# Variants of a minibinder against a CheW-like domain-containing protein

The target was a CheW-like domain-containing protein: MADMAQYVTLGIASELLAVPVERVQEILEVQLVSRLPHAPDYLLGMIDVRGQGVPVVDLCRKLGFDASEDTENTRIIVLNVTVSGRELTFGLKTDRVFEVTVLDEPDLEPPPEIGVKWRSEFIAGIGRRHRAFVTVLDLNRLFEASEISVIAPSNQADGRAA

The starting minibinder was: DEQKKAREMFQRELDYLADAGKEDPVAQQLLDETKKRKKEVMKKMKTLTPAEQKKEYKRQKREMLRNYLEVSNRRDVIRREQNQ

The predicted pose of the binder on its target:
Amino acid sequence: MADMAQYVTLGIASELLAVPVERVQEILEVQLVSRLPHAPDYLLGMIDVRGQGVPVVDLCRKLGFDASEDTENTRIIVLNVTVSGRELTFGLKTDRVFEVTVLDEPDLEPPPEIGVKWRSEFIAGIGRRHRAFVTVLDLNRLFEASEISVIAPSNQADGRAA
Amino acid sequence: DEQKKAREMFQRELDYLADAGKEDPVAQQLLDETKKRKKEVMKKMKTLTPAEQKKEYKRQKREMLRNYLEVSNRRDVIRREQNQ
């Protein structure tokens, strides 16, 4: 219990969020995105990361906020997650990334039913950093199985629909 | 194993820093420092228990992500100044 979980903190609109460091592969500046014409609105397209095509998700749109324009603060957090036993690599486009840190307390609080403006199933818990509230994302629950087929149709779900 | 994961993580960091270092002297300095850090960390990990290796890997990942943050912020500033 002495090990403090580590997070990358990030901004979406006026909200302070966090993702676990162990899920983060790298943090990149905004890049040209190869659009996918029939994808959901939160799937911006693909970027090239050292020869690998990585799908990029607009975290604002995924969470139900209006999309933000890219700025000098915009970052793509490349994540590795495991969903239903399958590894997925994808980028989350965020309005900004703040720091790599621990939170004020090791335990997270459950999300409140009132005052949360996005789906609670995407939230692992609520923490604090310098006494400000931080919403920790549940990356394992960010996507359903049907959405995984859309964001990674041939790379990670090439087992044929059986 | 943690040693393999650490080698792969360092390689990604070094590749990123090398690319950024083409236009940013701070990224070039971080590249040189990270090459030294990789050598020392990989040598140290050979003498560590598996539990100690996991702790060292986590520490190095935190340092790597801080370098990504610093360099990506600097690259945007540099490129905007070049476009003025």

Every structure and binding outcome here was predicted by computation, and none was measured in an assay.

(1) The first variant tried L65R, and predicted binding dropped sharply relative to the starting design, our initial reference. L65, on the binder's third helix, had nestled against the target's V21, V24 and I27. With arginine there, the binder could not be placed on the target with confidence. A charged group was probably a poor match for three nonpolar neighbors, and the leucine stayed.

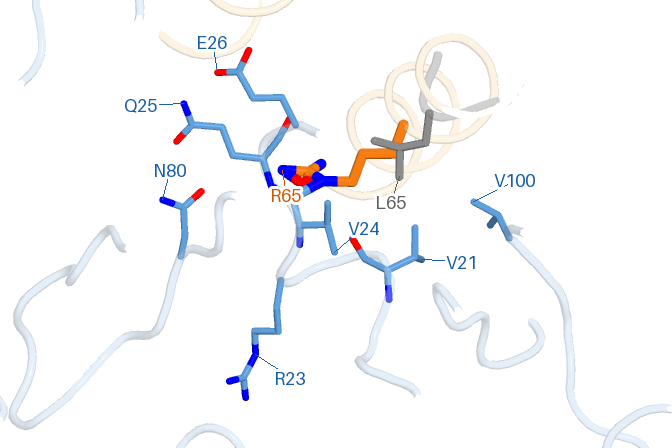
The L65R edit near target residues including V21, V24 and V100, with the old side chain in gray, the new one in orange and the target's residues in blue. The close-ups each come from a single predicted structure, whose polar contacts are dashed; the description keeps to bonds found in a majority of the models.

(2) Our model estimated that R12Q left binding about the same. R12, on the binder's first helix, had rested against target Q25 and R50, bringing two positive charges close together. Glutamine removed that pairing, still touched R50 and hydrogen-bonded to the backbone of Q25. The exchange looked chemically reasonable but brought no clear benefit, so the reference kept its arginine.

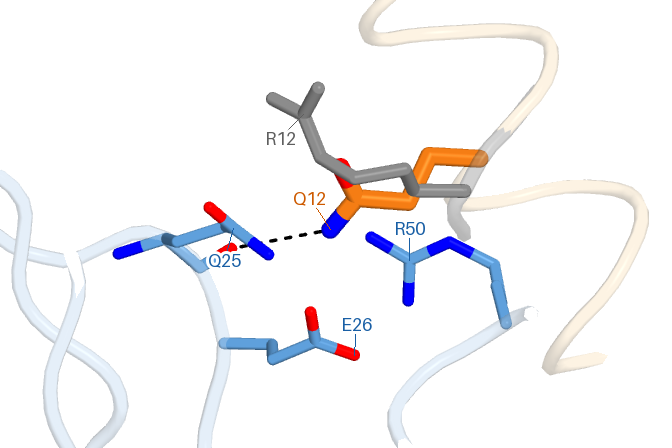
The R12Q edit beside target Q25, E26 and R50.

(3) For S72W, the prediction gave reason to expect much weaker binding. The small serine on the binder's third helix had both touched and hydrogen-bonded to target R75. The variant had no reliable bound arrangement to inspect, but a plausible reading was that the large indole ring could neither fit there nor reproduce the hydroxyl's bond. The edit was dropped.

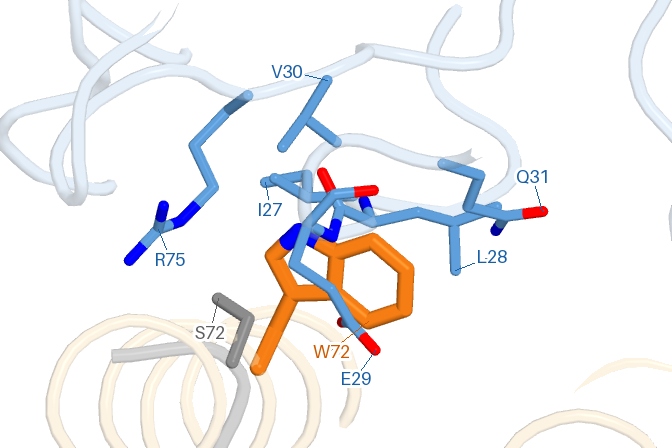
The S72W variant laid onto the reference's pose, near target L28, E29 and R75.

(4) The predicted change in binding for L65W was a decrease. Tryptophan kept the leucine's contacts with target V24 and I27, but left V21 and reached Q25 and E26. Elsewhere, binder R62, R66 and N73 gained contacts, while binder Y16 and R75 lost their bonds to target E29. The bulkier ring may have shifted how the binder sat, suggesting that size mattered here as well as hydrophobicity. The reference stood.

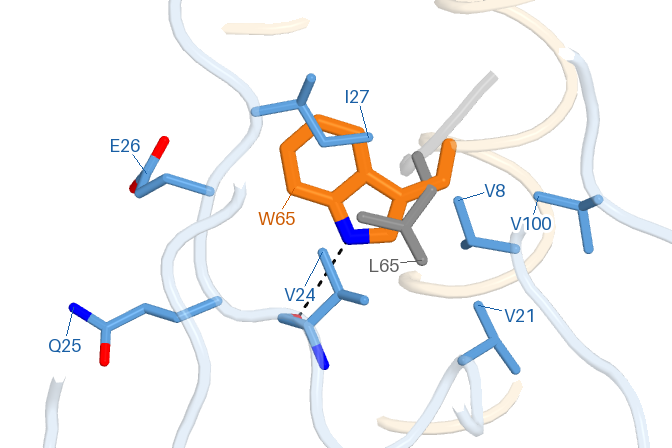
The L65W edit among target V21, V24, Q25, E26 and I27.

(5) With R79V, modelled binding held about level. This arginine, late in the binder's third helix, had formed a salt bridge with target E29, whereas valine made no lasting contact. Binder Y16 also lost its hydrogen bond to the same glutamate. These links to target E29 apparently contributed little, perhaps because water could satisfy the same groups. The edit was not carried forward.

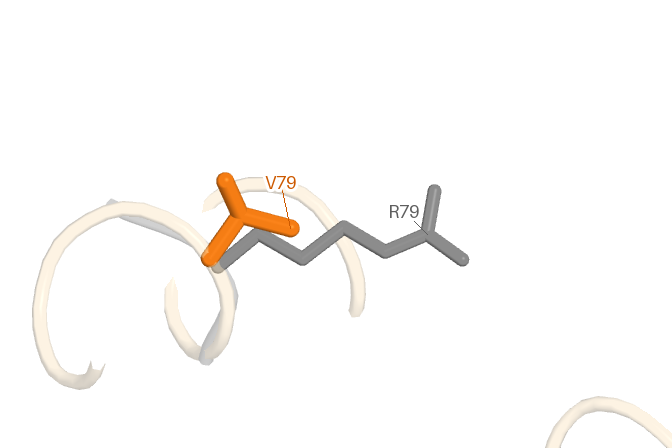
The R79V edit, with the old binder laid onto the new pose and no target residue near enough to draw.

(6) The K61W variant looked, in prediction, like a far worse binder than the reference. The lysine on the binder's third helix had lain against target V21 and hydrogen-bonded to the backbone of target E22 and V24. Tryptophan left the binder's placement uncertain. A rigid ring probably could not replace a slender, flexible chain whose amino tip reached backbone oxygens. Lysine was retained.

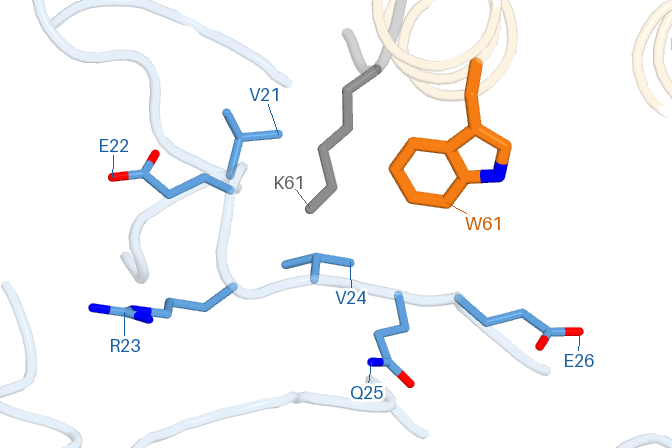
The K61W edit alongside the target stretch from V21 to E26.

(7) The next variant tried S72W and D76H together, and predicted binding fell steeply. Both binder positions had engaged target R75, the serine through a hydrogen bond and the aspartate through a salt bridge. No trustworthy complex emerged for the pair. Since S72W alone had already caused a large loss, this result said little about the histidine. Neither edit was kept.

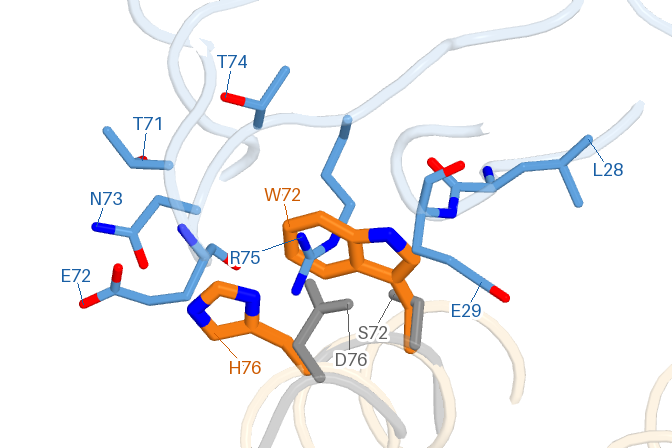
The S72W and D76H variant laid onto the reference's pose, near target E72, N73 and R75.

(8) Our model estimated that M64Y boosted binding greatly. The methionine on the binder's third helix had only grazed target Q25, and the tyrosine had no consistent target partner in this variant. Nearby, binder K61 gained packing against target V24 and Q25, and binder R62 traded target Q6 for V21. Binder Y16 and R75 lost their bonds to target E29. The tyrosine's own contacts did not explain the gain, though it may have helped the helix settle differently. This variant became the reference.

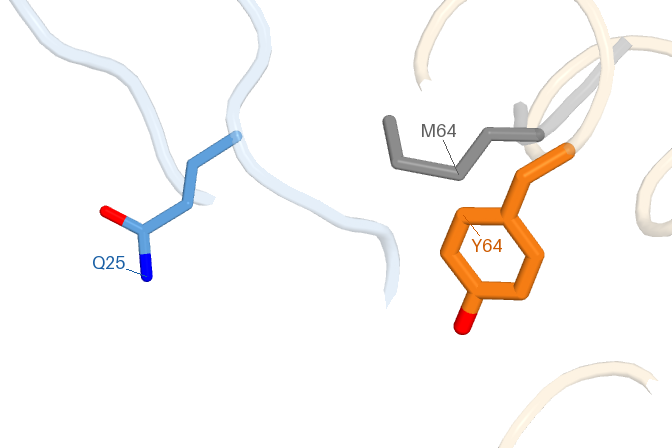
The M64Y edit with target Q25.

(9) For R62V, there was reason to expect stronger binding. In the new reference, this third-helix arginine had touched target V21 and E22 and formed a salt bridge with E22. Valine sat against target Q6 and V100 instead, and binder K58 took over the bridge to E22. Binder R12 also gained a hydrogen bond to the backbone of target Q25, although binder K61, L65 and R66 each lost a contact. A compact nonpolar side chain seemed to suit the surface by target V100. R62V joined M64Y in the reference.

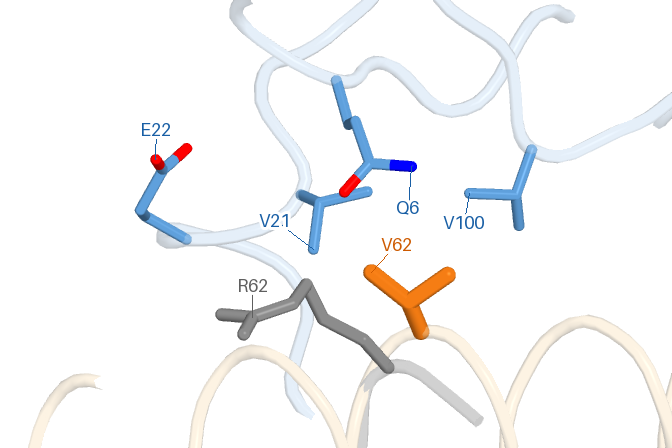
The R62V edit among target Q6, V21, E22 and V100.

(10) For L65I, the computed change in binding was essentially none. Isoleucine kept the contact with target V24 and exchanged I27 for V100. Binder R66 and N73 gained hydrogen bonds, while binder R12 lost its bond to target Q25 and binder K58 parted from target E22. Taken with the arginine and tryptophan variants, this suggested that the site preferred a medium-sized aliphatic side chain, with some freedom in its branching. The reference kept leucine.

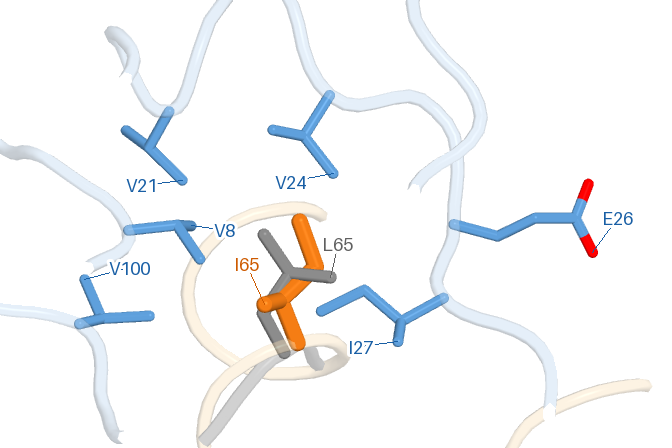
The L65I edit near target V21, V24, I27 and V100.

(11) With D76N, predicted binding improved. The aspartate on the binder's third helix had formed a salt bridge with target R75. Asparagine instead lay against the neighboring target loop, hydrogen-bonding to N73 and to the backbone of E72. An amide can donate hydrogen bonds where a carboxylate cannot, and losing a negative charge near target E72 may also have helped. D76N was carried into the reference.

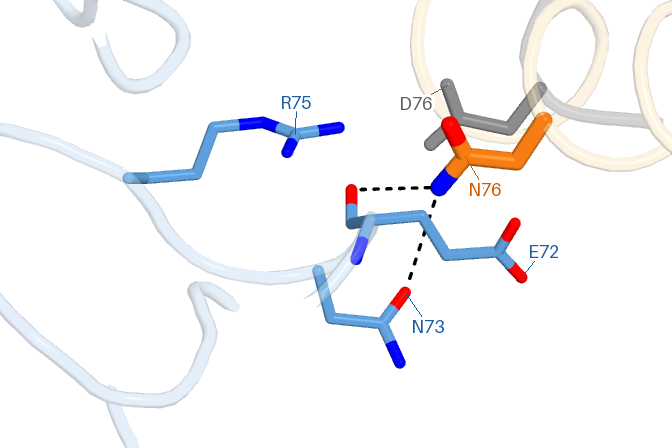
The D76N edit beside target E72, N73 and R75.

(12) The L69R variant looked like a worse binder than the reference, according to the model. The third-helix leucine had rested on the target's strand residues I27, V97 and E99. Arginine instead touched target F98 and hydrogen-bonded to its backbone, while binder L65 lost contact with target V100. The new polar bond apparently did not repay the lost nonpolar packing, and the edit was set aside.

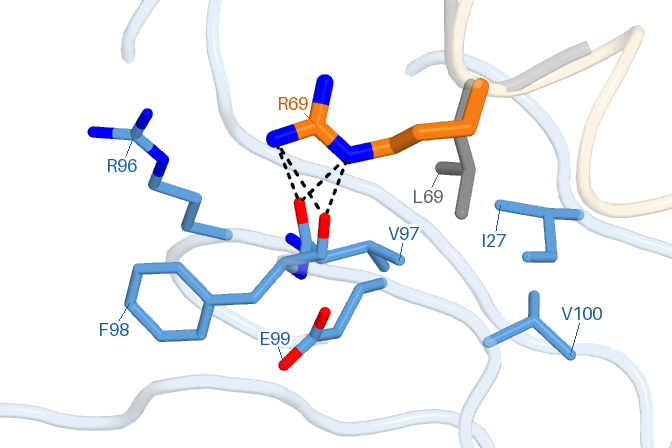
The L69R edit against target I27, V97, F98 and E99.

(13) Y68I was tried next, and binding held roughly steady, per the model. The tyrosine on the binder's third helix had touched target I27 and R75 and hydrogen-bonded to that arginine, whereas isoleucine merely brushed I27. Salt bridges from binder R12 to target E26 and from binder K58 to target E22 disappeared too. The contacts did not explain why these losses cost so little. With no clear gain, tyrosine stayed.

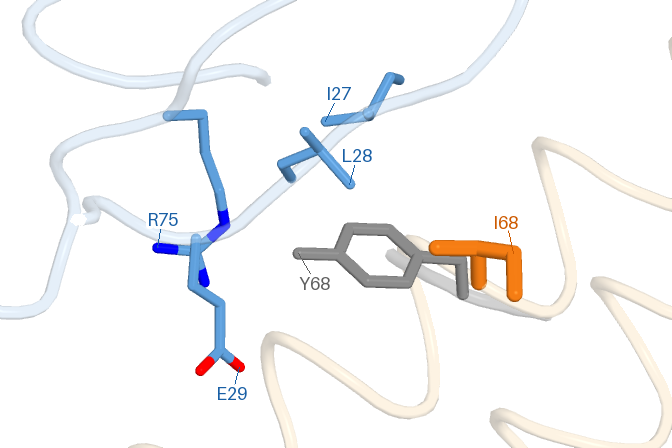
The Y68I edit near target I27, L28, E29 and R75.

(14) Our model estimated that E2Y and K58L together strengthened binding. Position 2, on the binder's first helix, had no persistent target contact before or after. On the third helix, L58 still lay against target E22 but could not form the lysine's salt bridge, which binder K54 now supplied. Meanwhile, binder L65 lost contact with target V100, and binder L69 with target I27. Dividing packing and charge pairing between two residues may have helped, but neither edit was tested alone, so neither could take the credit. Both entered the reference.

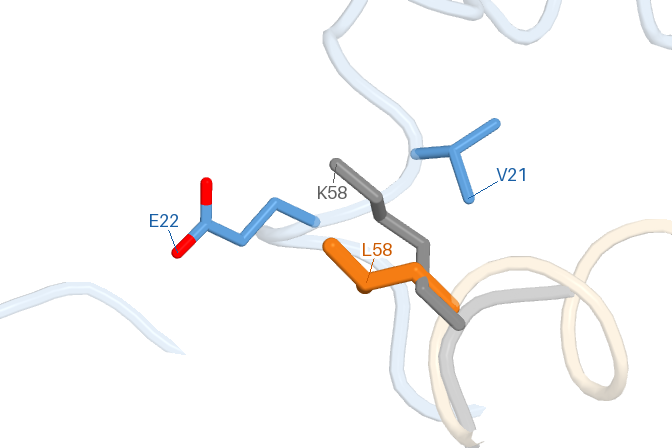
The K58L edit beside target V21 and E22.

(15) For R12F, there was reason to expect weaker binding. By now, binder R12 hydrogen-bonded to the backbone of target Q25 and formed a salt bridge with target E26, despite lying against the positively charged target R50. Phenylalanine kept only the packing against R50, while binder V62 gained a contact with target V21. Because glutamine had been tolerated in an earlier reference, the ability to hydrogen-bond seemed more important here than charge. The arginine remained.

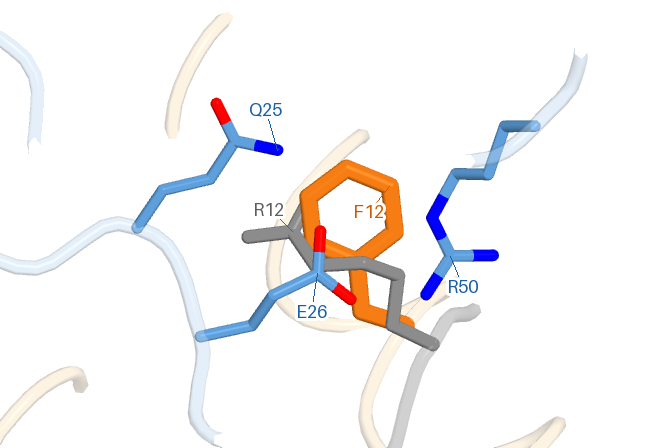
The R12F edit with target Q25, E26 and R50.

(16) The predicted change in binding for L69Y was a large decrease. Binder L69 had sat against target V97 and E99. Tyrosine touched V97 and F98 and hydrogen-bonded to the backbone of both. Binder L65 gained a contact with target V21, but binder Y68 lost its bond to the backbone of target E29. As with arginine, a longer, more polar side chain found new backbone bonds yet probably spoiled the leucine's close fit. The reference was unchanged.

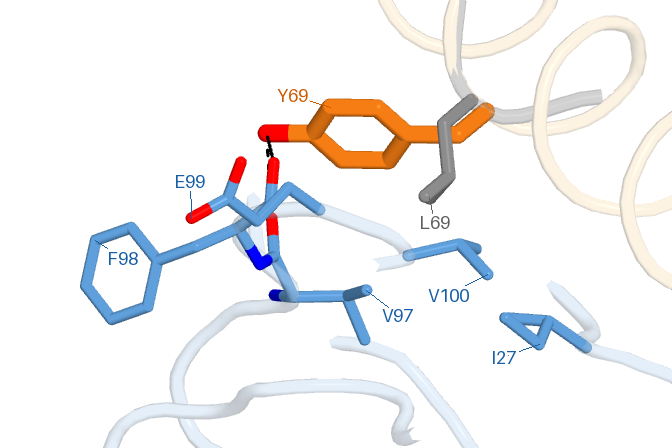
The L69Y edit near target V97, F98, E99 and V100.

The best design overall was variant 14, which carried E2Y, K58L, R62V, M64Y and D76N. It was predicted to bind far better than the start, with a confidently modelled interface. Its sequence was: DYQKKAREMFQRELDYLADAGKEDPVAQQLLDETKKRKKEVMKKMKTLTPAEQKKEYLRQKVEYLRNYLEVSNRRNVIRREQNQ

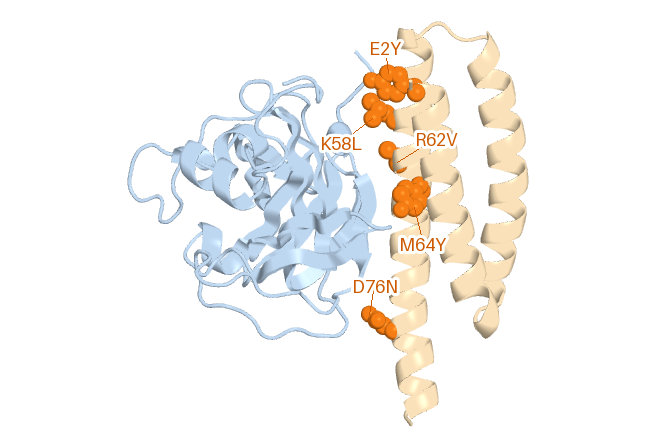
The whole final complex, with the target in pale blue, the binder in pale orange and the side chains that differ from the start as orange spheres.

So what did this target want from a binder? The predictions favored a helix with compact nonpolar side chains against the target's strands and adjoining loops: binder L65 on target V24 and I27, binder L69 on target V97 and E99, and binder V62 on target Q6 and V100. Isoleucine served about equally well at 65. They also strongly favored tyrosine over methionine at binder position 64, which touched target E26 in the final complex, though the reason for its benefit remained unclear.

Around that core, the predictions favored well-placed polar groups. These were binder K61 for the target backbone at V21, E22 and V24, the small binder S72 for target R75, binder N76 for the target loop at E72 and N73, and a hydrogen-bond donor at binder position 12 near target Q25. Binder L58 beside target E22 was supported only together with Y2, while binder Y68 and R79 each tolerated a replacement despite their contacts.

The predictions argued against tryptophan at binder positions 61, 65 and 72, arginine at 65 and 69, tyrosine at 69 and phenylalanine at 12. On this surface, they tended to favor a side chain of fitting size and polarity over one that simply added bonds.